The target was a DUF3126 domain-containing protein from Hyphomicrobiales. Its binding site comprised an exposed β-strand, the adjoining sheet and the flanking helices.

Target sequence: MSPDEIKKISAYLKKMFGSGISVQLRANQSDSVEVLMNSEFIGLIYRNNDEGEISYHFAMSILEEDL

The starting design was a 94-residue minibinder: SARRREAAEEAERFAREARRSGSRHMVASFPPNGAFSLAFGLPEAEEEMEAALEALVRQMSREQMRRLLRLLKSRGTGKFIRLFRRVLERRLRQ

Modelled complex:
């Protein structure tokens, strides 16, 4: 994702979830960023380009050993 | 940490699978052996997020809701986490 996309996504997340939201770039992953809430990882945003339509999705996974 | 990185990698794997299986607003998985995973498209408003979370929770068993609620209580107090907990708690009271 471009720096401009990251900036827009970050602004959206702060509008929706509050100022404690930040995004972190991922090594070797151009289509996603990590989402942190008050420095705690809560999931990622991934970019989808399906038939020329760009959309952004939130995804999270919680390992069974953490339940 | 290693657990955090592993969780992020699993979330990415699930997101790719959810994308290939078709575009859905919210998709979740509770495999018997593995991670709890969910993915959904970002809503334009907070009330749309709450409705999407309620629709997801409506598909969950009470055991799944209790396990997820326990986890979310340990994840902190951010606005999204509080909203998700509120939806779960409301559903469990029914």

All structures and binding outcomes described here came from computation, and none was measured.

At the start, the binder's second strand paired with target Phe58, Met60 and Ile62 through backbone hydrogen bonds. Its first helix lay across target Phe41, Leu44 and Tyr46, and its fourth reached target Phe17. Each candidate was made by mutating the running best binder.

The first candidate combined Arg3→Ala, Ala11→Val, Ala15→Leu and Leu42→Asp. In the first helix, Arg3 had formed a salt bridge with target Asp66, Ala11 had touched target Leu44 and Met60, and Ala15 target Tyr46. Loop residue Leu42 had nestled among target Tyr12, Ile45, Tyr56 and Phe58. Predicted affinity fell. No reliable pose emerged, perhaps because a charge entered a hydrophobic pocket or the larger helix residues crowded the sheet.

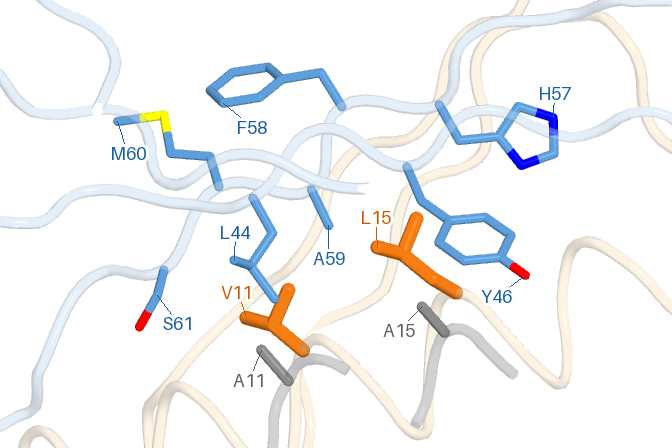
Ala11→Val and Ala15→Leu near target Leu44, Tyr46 and Met60, with old side chains gray, new ones orange and target residues blue. In every panel, a dashed line is a polar contact in that particular model; the discussion ignores those that don't recur across predictions.

Gly41→Leu and Ala45→Met changed a strand residue that had grazed target Tyr56 and His57 and a loop residue that had grazed target Met16. The modelled interaction kept about the strength of the running best, and neither mutation was retained. Leu41 rested against target His57, Met45 found no lasting partner, and the pose shifted without evident benefit.

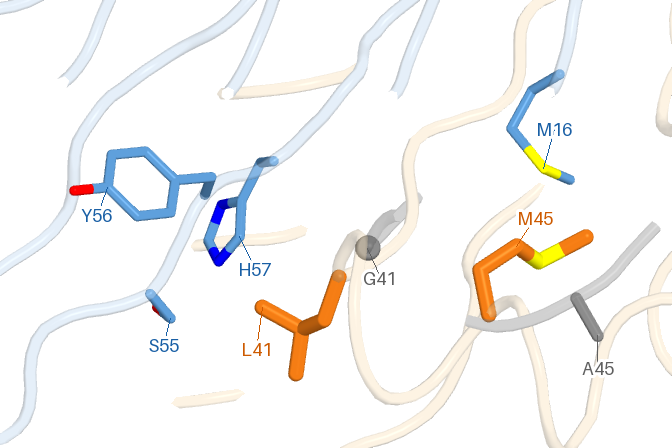
Gly41→Leu and Ala45→Met with target Met16, Tyr56 and His57.

Next came Ala11→Asn, Arg70→Met, Arg75→Asn and Phe80→Val. Ala11 had faced target Leu44 and Met60, Arg75 target Glu40, and Phe80 target Phe17 and Phe58, while Arg70 had no regular contact. Predicted binding went down. The complex could not be placed with confidence; a polar group at position 11 and the missing ring at 80 were both plausible causes.

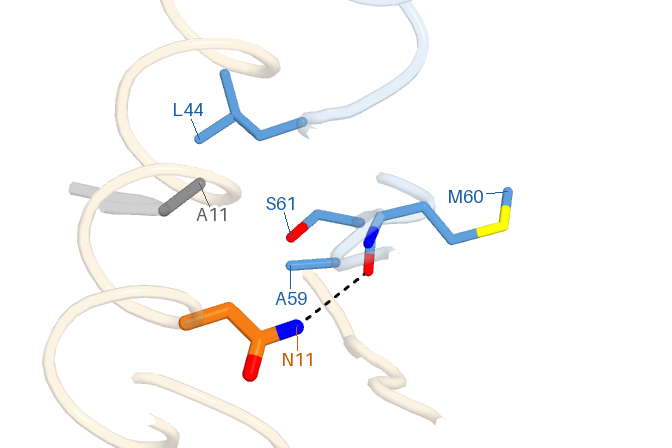
Ala11→Asn with target Leu44, Met60 and Ser61.

Glu10→Asn, Phe40→Tyr, Leu42→Phe and Phe80→Val were tried together. Glu10 had touched target Ser61, and the other three had converged on target Phe58. Computed affinity was reduced. No dependable pose was available to show why, though reshaping so much of one hydrophobic cluster may have spoiled its fit.

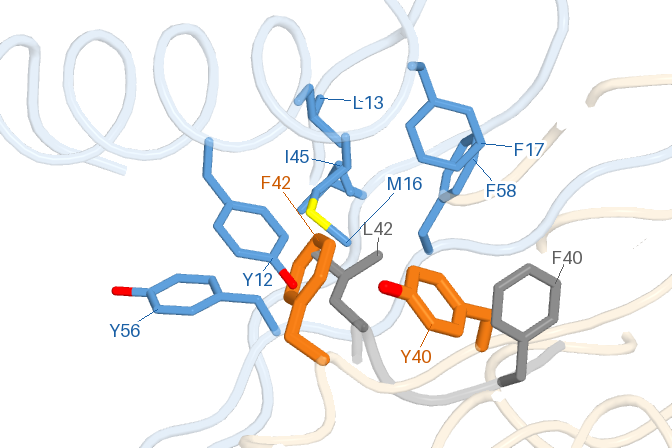
Leu42→Phe and Phe40→Tyr with target Tyr12, Phe17, Tyr56 and Phe58.

Arg19→Ser shortened a first-helix residue that had hydrogen-bonded to the backbone of target Arg47 and touched target Asn48. The predicted interaction was about as strong as the running best's, so Arg19 stayed. Serine hydrogen-bonded to target Asn48, apparently trading one peripheral contact for another.

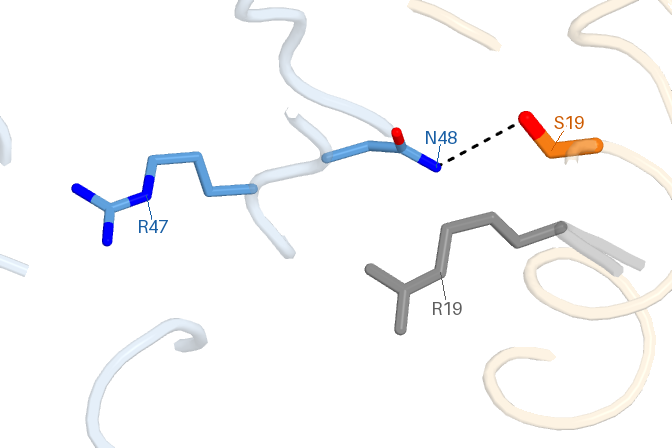
Arg19→Ser with target Arg47 and Asn48.

Another candidate carried Ala8→Ile, Pro32→Asn, Phe36→Ile and Phe40→Trp. Ala8 had touched target Phe41, and loop residue Pro32 had brushed target Glu64. On the pairing strand, Phe36 had lain against target Ile62 and Phe40 against target Phe58. Predicted binding rose sharply, and this became the running best.

Trp40 kept the old contacts, reached target Phe17 and hydrogen-bonded to target Tyr12. Ile8 still touched target Phe41, Ile36 kept the backbone pairing, and Asn32 had no stable contact. The indole, with its broader surface and NH donor, was the likeliest contributor, but its effect was not isolated.

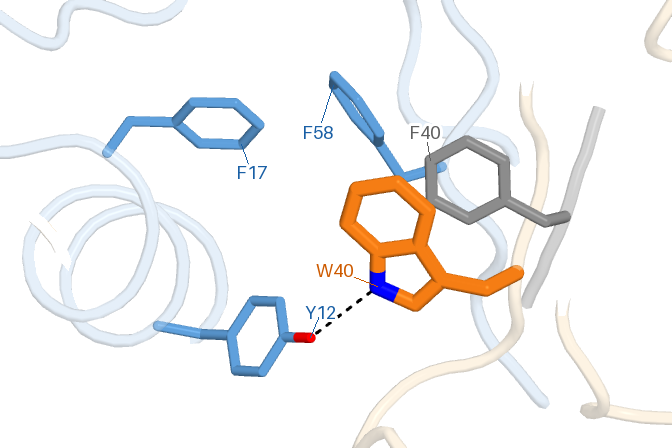
Phe40→Trp with target Tyr12, Phe17 and Phe58.

Ile8→Ala, Ala11→Val, Leu42→Asp and Glu48→Lys followed. Ile8 and Ala11 had shared target Phe41, Leu42 had filled the pocket by target Tyr12 and Ile45, and Glu48 had no steady partner. Expected affinity was greatly reduced. As in the first candidate, which also carried Val11 and Asp42, no credible pose formed, casting suspicion on that pair without separating them.

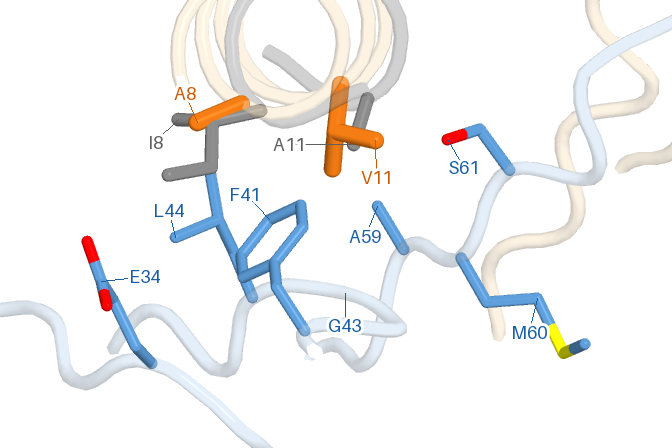
Ala11→Val and Ile8→Ala with target Phe41, Leu44 and Met60.

Arg75→Trp replaced a third-helix residue that had lain on target Met37 and Ile42 and formed a salt bridge with target Glu40. The modelled interaction gained strength over the running best, and the mutation was carried forward. Trp75 kept the hydrophobic contacts and added target Phe17, Met60 and Ile62. Covering this nonpolar patch seemingly outweighed the lost salt bridge.

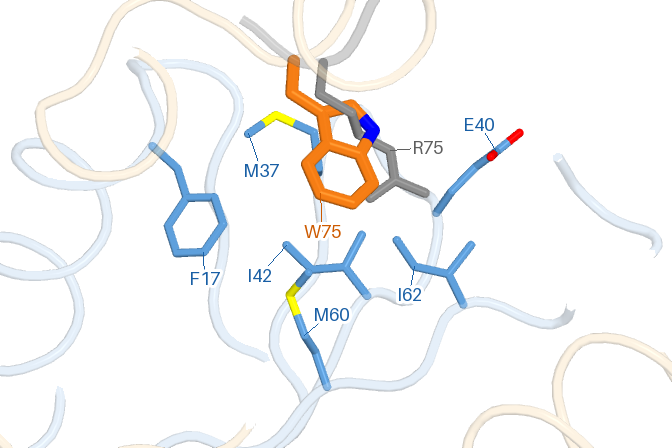
Arg75→Trp with target Phe17, Met37, Glu40, Ile42, Met60 and Ile62.

Met49→Ile altered a second-helix residue that had lightly touched target Met16. Computed binding went down. Ile49 made no lasting contact, and binder Arg19 and Leu42 lost target Asn48 and Ile45, respectively. The shorter, β-branched side chain may have lacked reach or disturbed the binder's own packing.

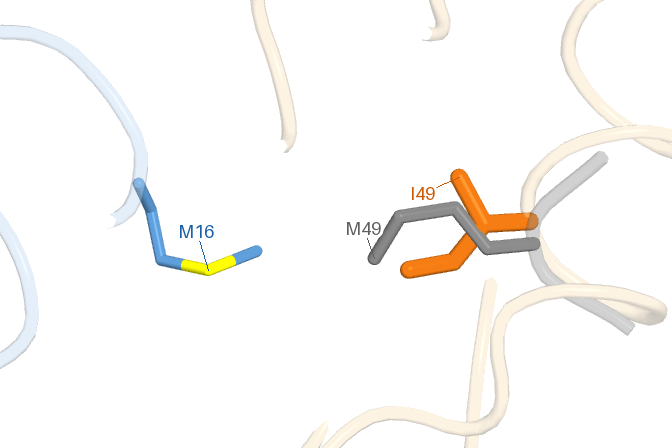
Met49→Ile with target Met16.

Gly76→Tyr put a ring on a loop residue that had skimmed target Phe17. Predicted affinity dropped steeply. Tyr76 met target Gly20 and Asn38, but binder Trp75 lost target Ile62, and binder Thr77 lost its backbone bond to target Phe17. Glycine probably allowed a close turn that positioned both neighbours.

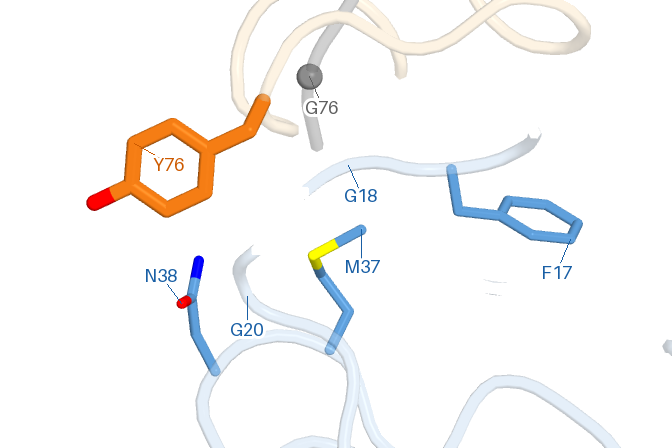
Gly76→Tyr with target Phe17, Gly20 and Asn38.

Ser23→Tyr, Gly34→His, Gln64→His and Arg67→Tyr came as a set. Ser23 had grazed target His57, Gly34 and Gln64 had hydrogen-bonded to target Glu64, and Arg67 to target Leu67. The predicted interaction lost much strength against the running best. The pose shifted, with His34 bonding to the backbone of target Ser61, and His64 and Tyr67 leaning on target Leu67. These contacts apparently did not repay the displacement, which also pulled binder Ala7 off target Phe41 and Leu63.

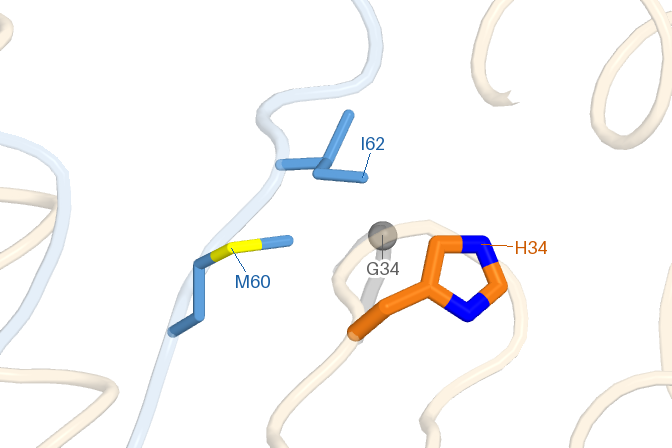
Gly34→His with target Met60 and Ile62, the old binder overlaid on the new pose.

Arg4→Asp was paired with Leu38→Val. In the first helix, Arg4 had engaged target Gln24, Glu34 and Phe41; on the strand, Leu38 had paired with and rested on target Met60. Modelled binding went up, and both mutations were kept. Val38 preserved its contacts, while Asp4 only brushed target Phe41, whose backbone now bonded to binder Arg3. Valine's preference for strands or aspartate's suitability near a helix N-terminus could have helped; the contacts alone did not explain the gain.

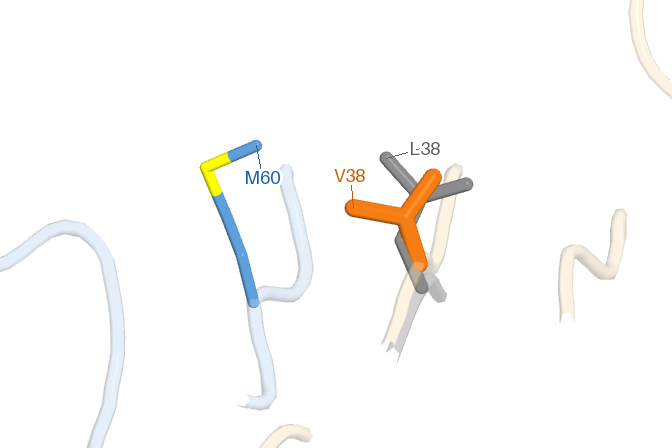
Leu38→Val with target Met60.

Glu44→Leu and Arg67→Trp were next. Loop residue Glu44 had hydrogen-bonded to target Tyr12 and touched target Met16, and Arg67 had rested on target Leu67. Computed affinity fell far. Trp67 kept its predecessor's contact, but Leu44 hardly reached target Tyr12, pointing to the lost hydrogen bonds as the likelier cause.

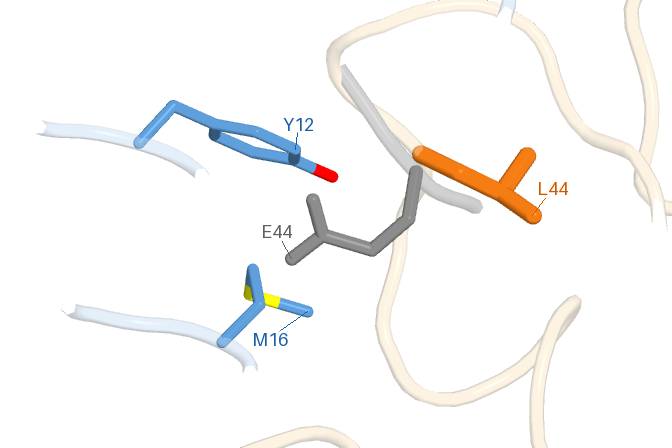
Glu44→Leu with target Tyr12 and Met16.

Trp40→Phe and Trp75→Arg restored two starting residues. Both tryptophans had touched target Phe17, with Trp40 also bonding to target Tyr12 and Trp75 reaching target Met60 and Ile62. The modelled interaction was far weaker than the running best's. All those contacts vanished, and the recovered salt bridge to target Glu40 was apparently a poor substitute for broad aromatic packing.

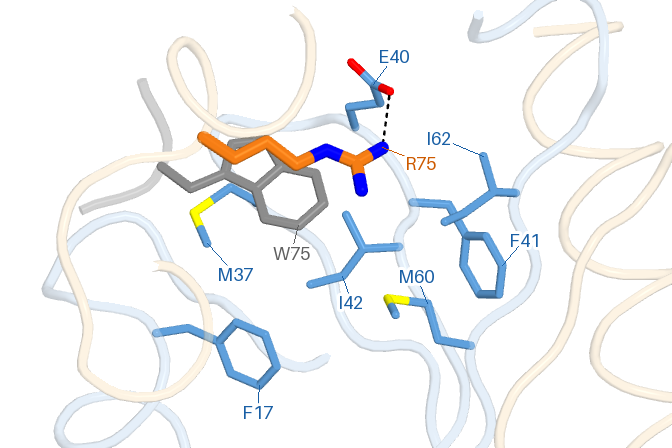
Trp75→Arg with target Phe17, Met37, Glu40, Met60 and Ile62.

Arg19→Thr changed a residue that by then only grazed target Asn48 and Asp50. Predicted binding stayed about level, and the running best was unchanged. Thr19 merely brushed target Tyr46, suggesting, as serine had, that this position contributed little.

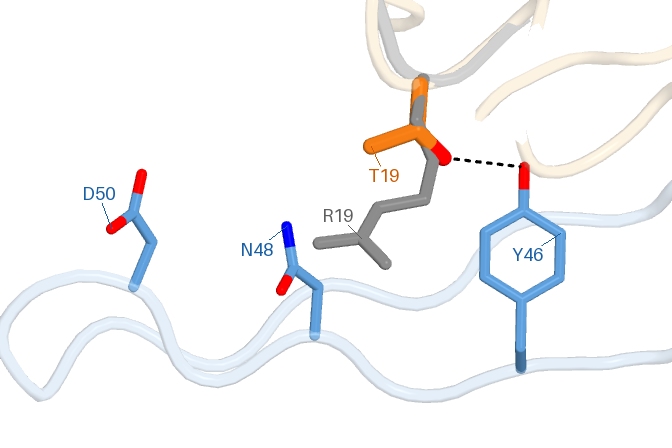
Arg19→Thr with target Tyr46, Asn48 and Asp50.

A further candidate combined Ile8→Ala, Ala39→Tyr, Glu44→Ala and Met49→Ile. The old residues had contacted target Phe41, Ala59, Tyr12 and Met16, respectively. Expected affinity was much reduced. Tyr39 added target His57 and Ala8 kept target Phe41, but Ala44 and Ile49 nearly lost their partners. Those losses echoed earlier candidates, although no single mutation could be blamed.

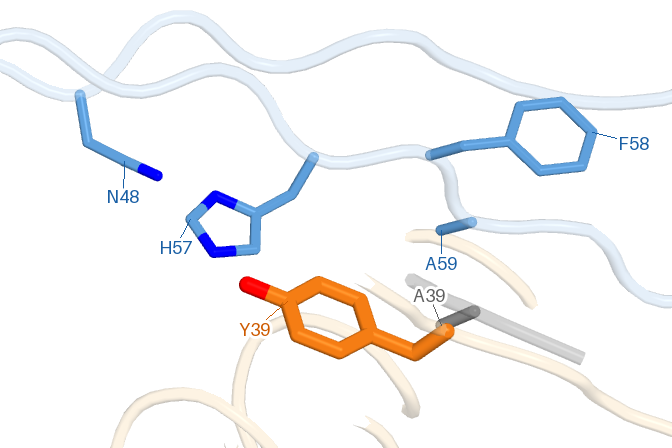
Ala39→Tyr with target His57 and Ala59.

Leu42→Ser and Pro43→Leu altered the loop after the strand. Leu42 had contacted target Tyr12, Ile45, Tyr56 and His57, and Pro43 had skimmed target Tyr12. The computed interaction weakened greatly against the running best. Ser42 largely let go, and Leu43 took over part of the packing and the backbone bond to target Tyr56. Binder Glu44 lost target Tyr12 and Met16, so moving the leucine probably pulled the loop out of register.

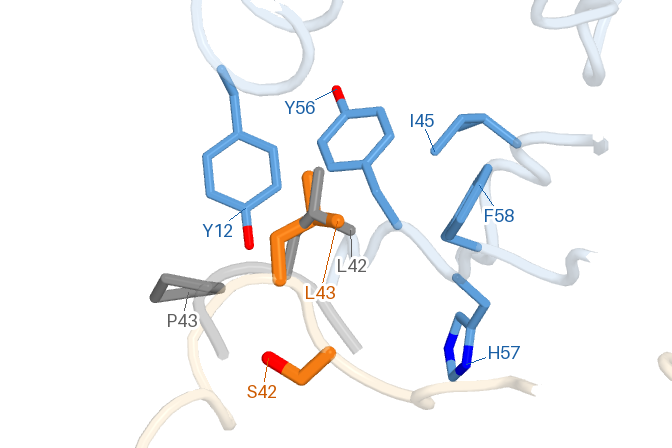
Leu42→Ser and Pro43→Leu with target Tyr12, Ile45 and Tyr56.

Arg3→Tyr, Glu6→Pro, Ala7→Gly and Glu12→Arg all lay in the first helix. Arg3 and Glu12 had formed salt bridges with target Asp66 and Arg26, respectively, while Glu6 and Ala7 had touched target Leu63. Predicted binding went down sharply. Tyr3 turned to target Gln24 and Glu34, Gly7 made only glancing contact, and Arg12 faced the like charge of target Arg26. Repulsion and helix destabilization by proline and glycine may both have contributed.

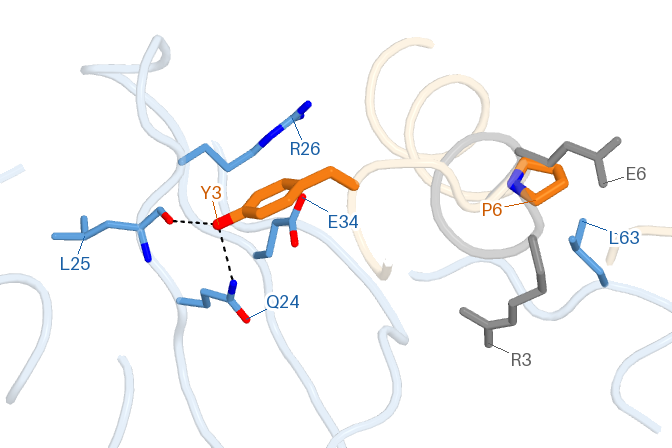
Arg3→Tyr and Glu6→Pro with target Gln24, Glu34 and Leu63, the old binder overlaid on the new pose.

The best design overall carried Arg4→Asp, Ala8→Ile, Pro32→Asn, Phe36→Ile, Leu38→Val, Phe40→Trp and Arg75→Trp. Its interface was confidently modelled, and its predicted binding far exceeded that of the start.

Final sequence: SARDREAIEEAERFAREARRSGSRHMVASFPNNGAISVAWGLPEAEEEMEAALEALVRQMSREQMRRLLRLLKSWGTGKFIRLFRRVLERRLRQ

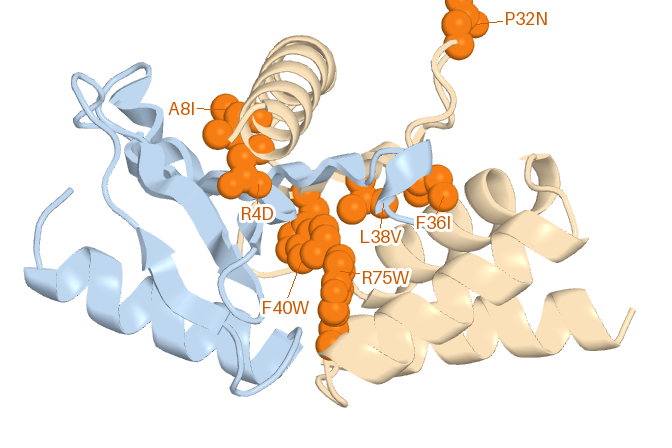
The final complex, with the target pale blue, the binder pale orange and side chains that differ from the start as orange spheres.

The predictions favored a binder whose positions 36 to 42 paired with the target's exposed strand, with β-branched residues at 36 and 38, tryptophan at 40 by target Tyr12 and Phe17, and leucine at 42 by target Ile45 and Tyr56. Tryptophan at 75, covering the patch around target Met37 and Met60, was the only gain traced to a single mutation. Around this core they favored Glu44 bonding to target Tyr12, Met49 and Phe80 against target Met16, and Gly76 ahead of the backbone bonds to target Phe17. The first helix fared best with alanines at 7, 11 and 15 and with Arg3 and Glu12 facing opposite charges, while position 19 was tolerant.

The predictions disfavored tyrosine at binder position 76 and isoleucine at 49. Less certainly, since these mutations came in groups, they also disfavored polar residues at 42, larger ones at 11 or 34, nonpolar ones at 44, loss of the ring at 80, a positive charge at 12 and helix breakers in the first helix.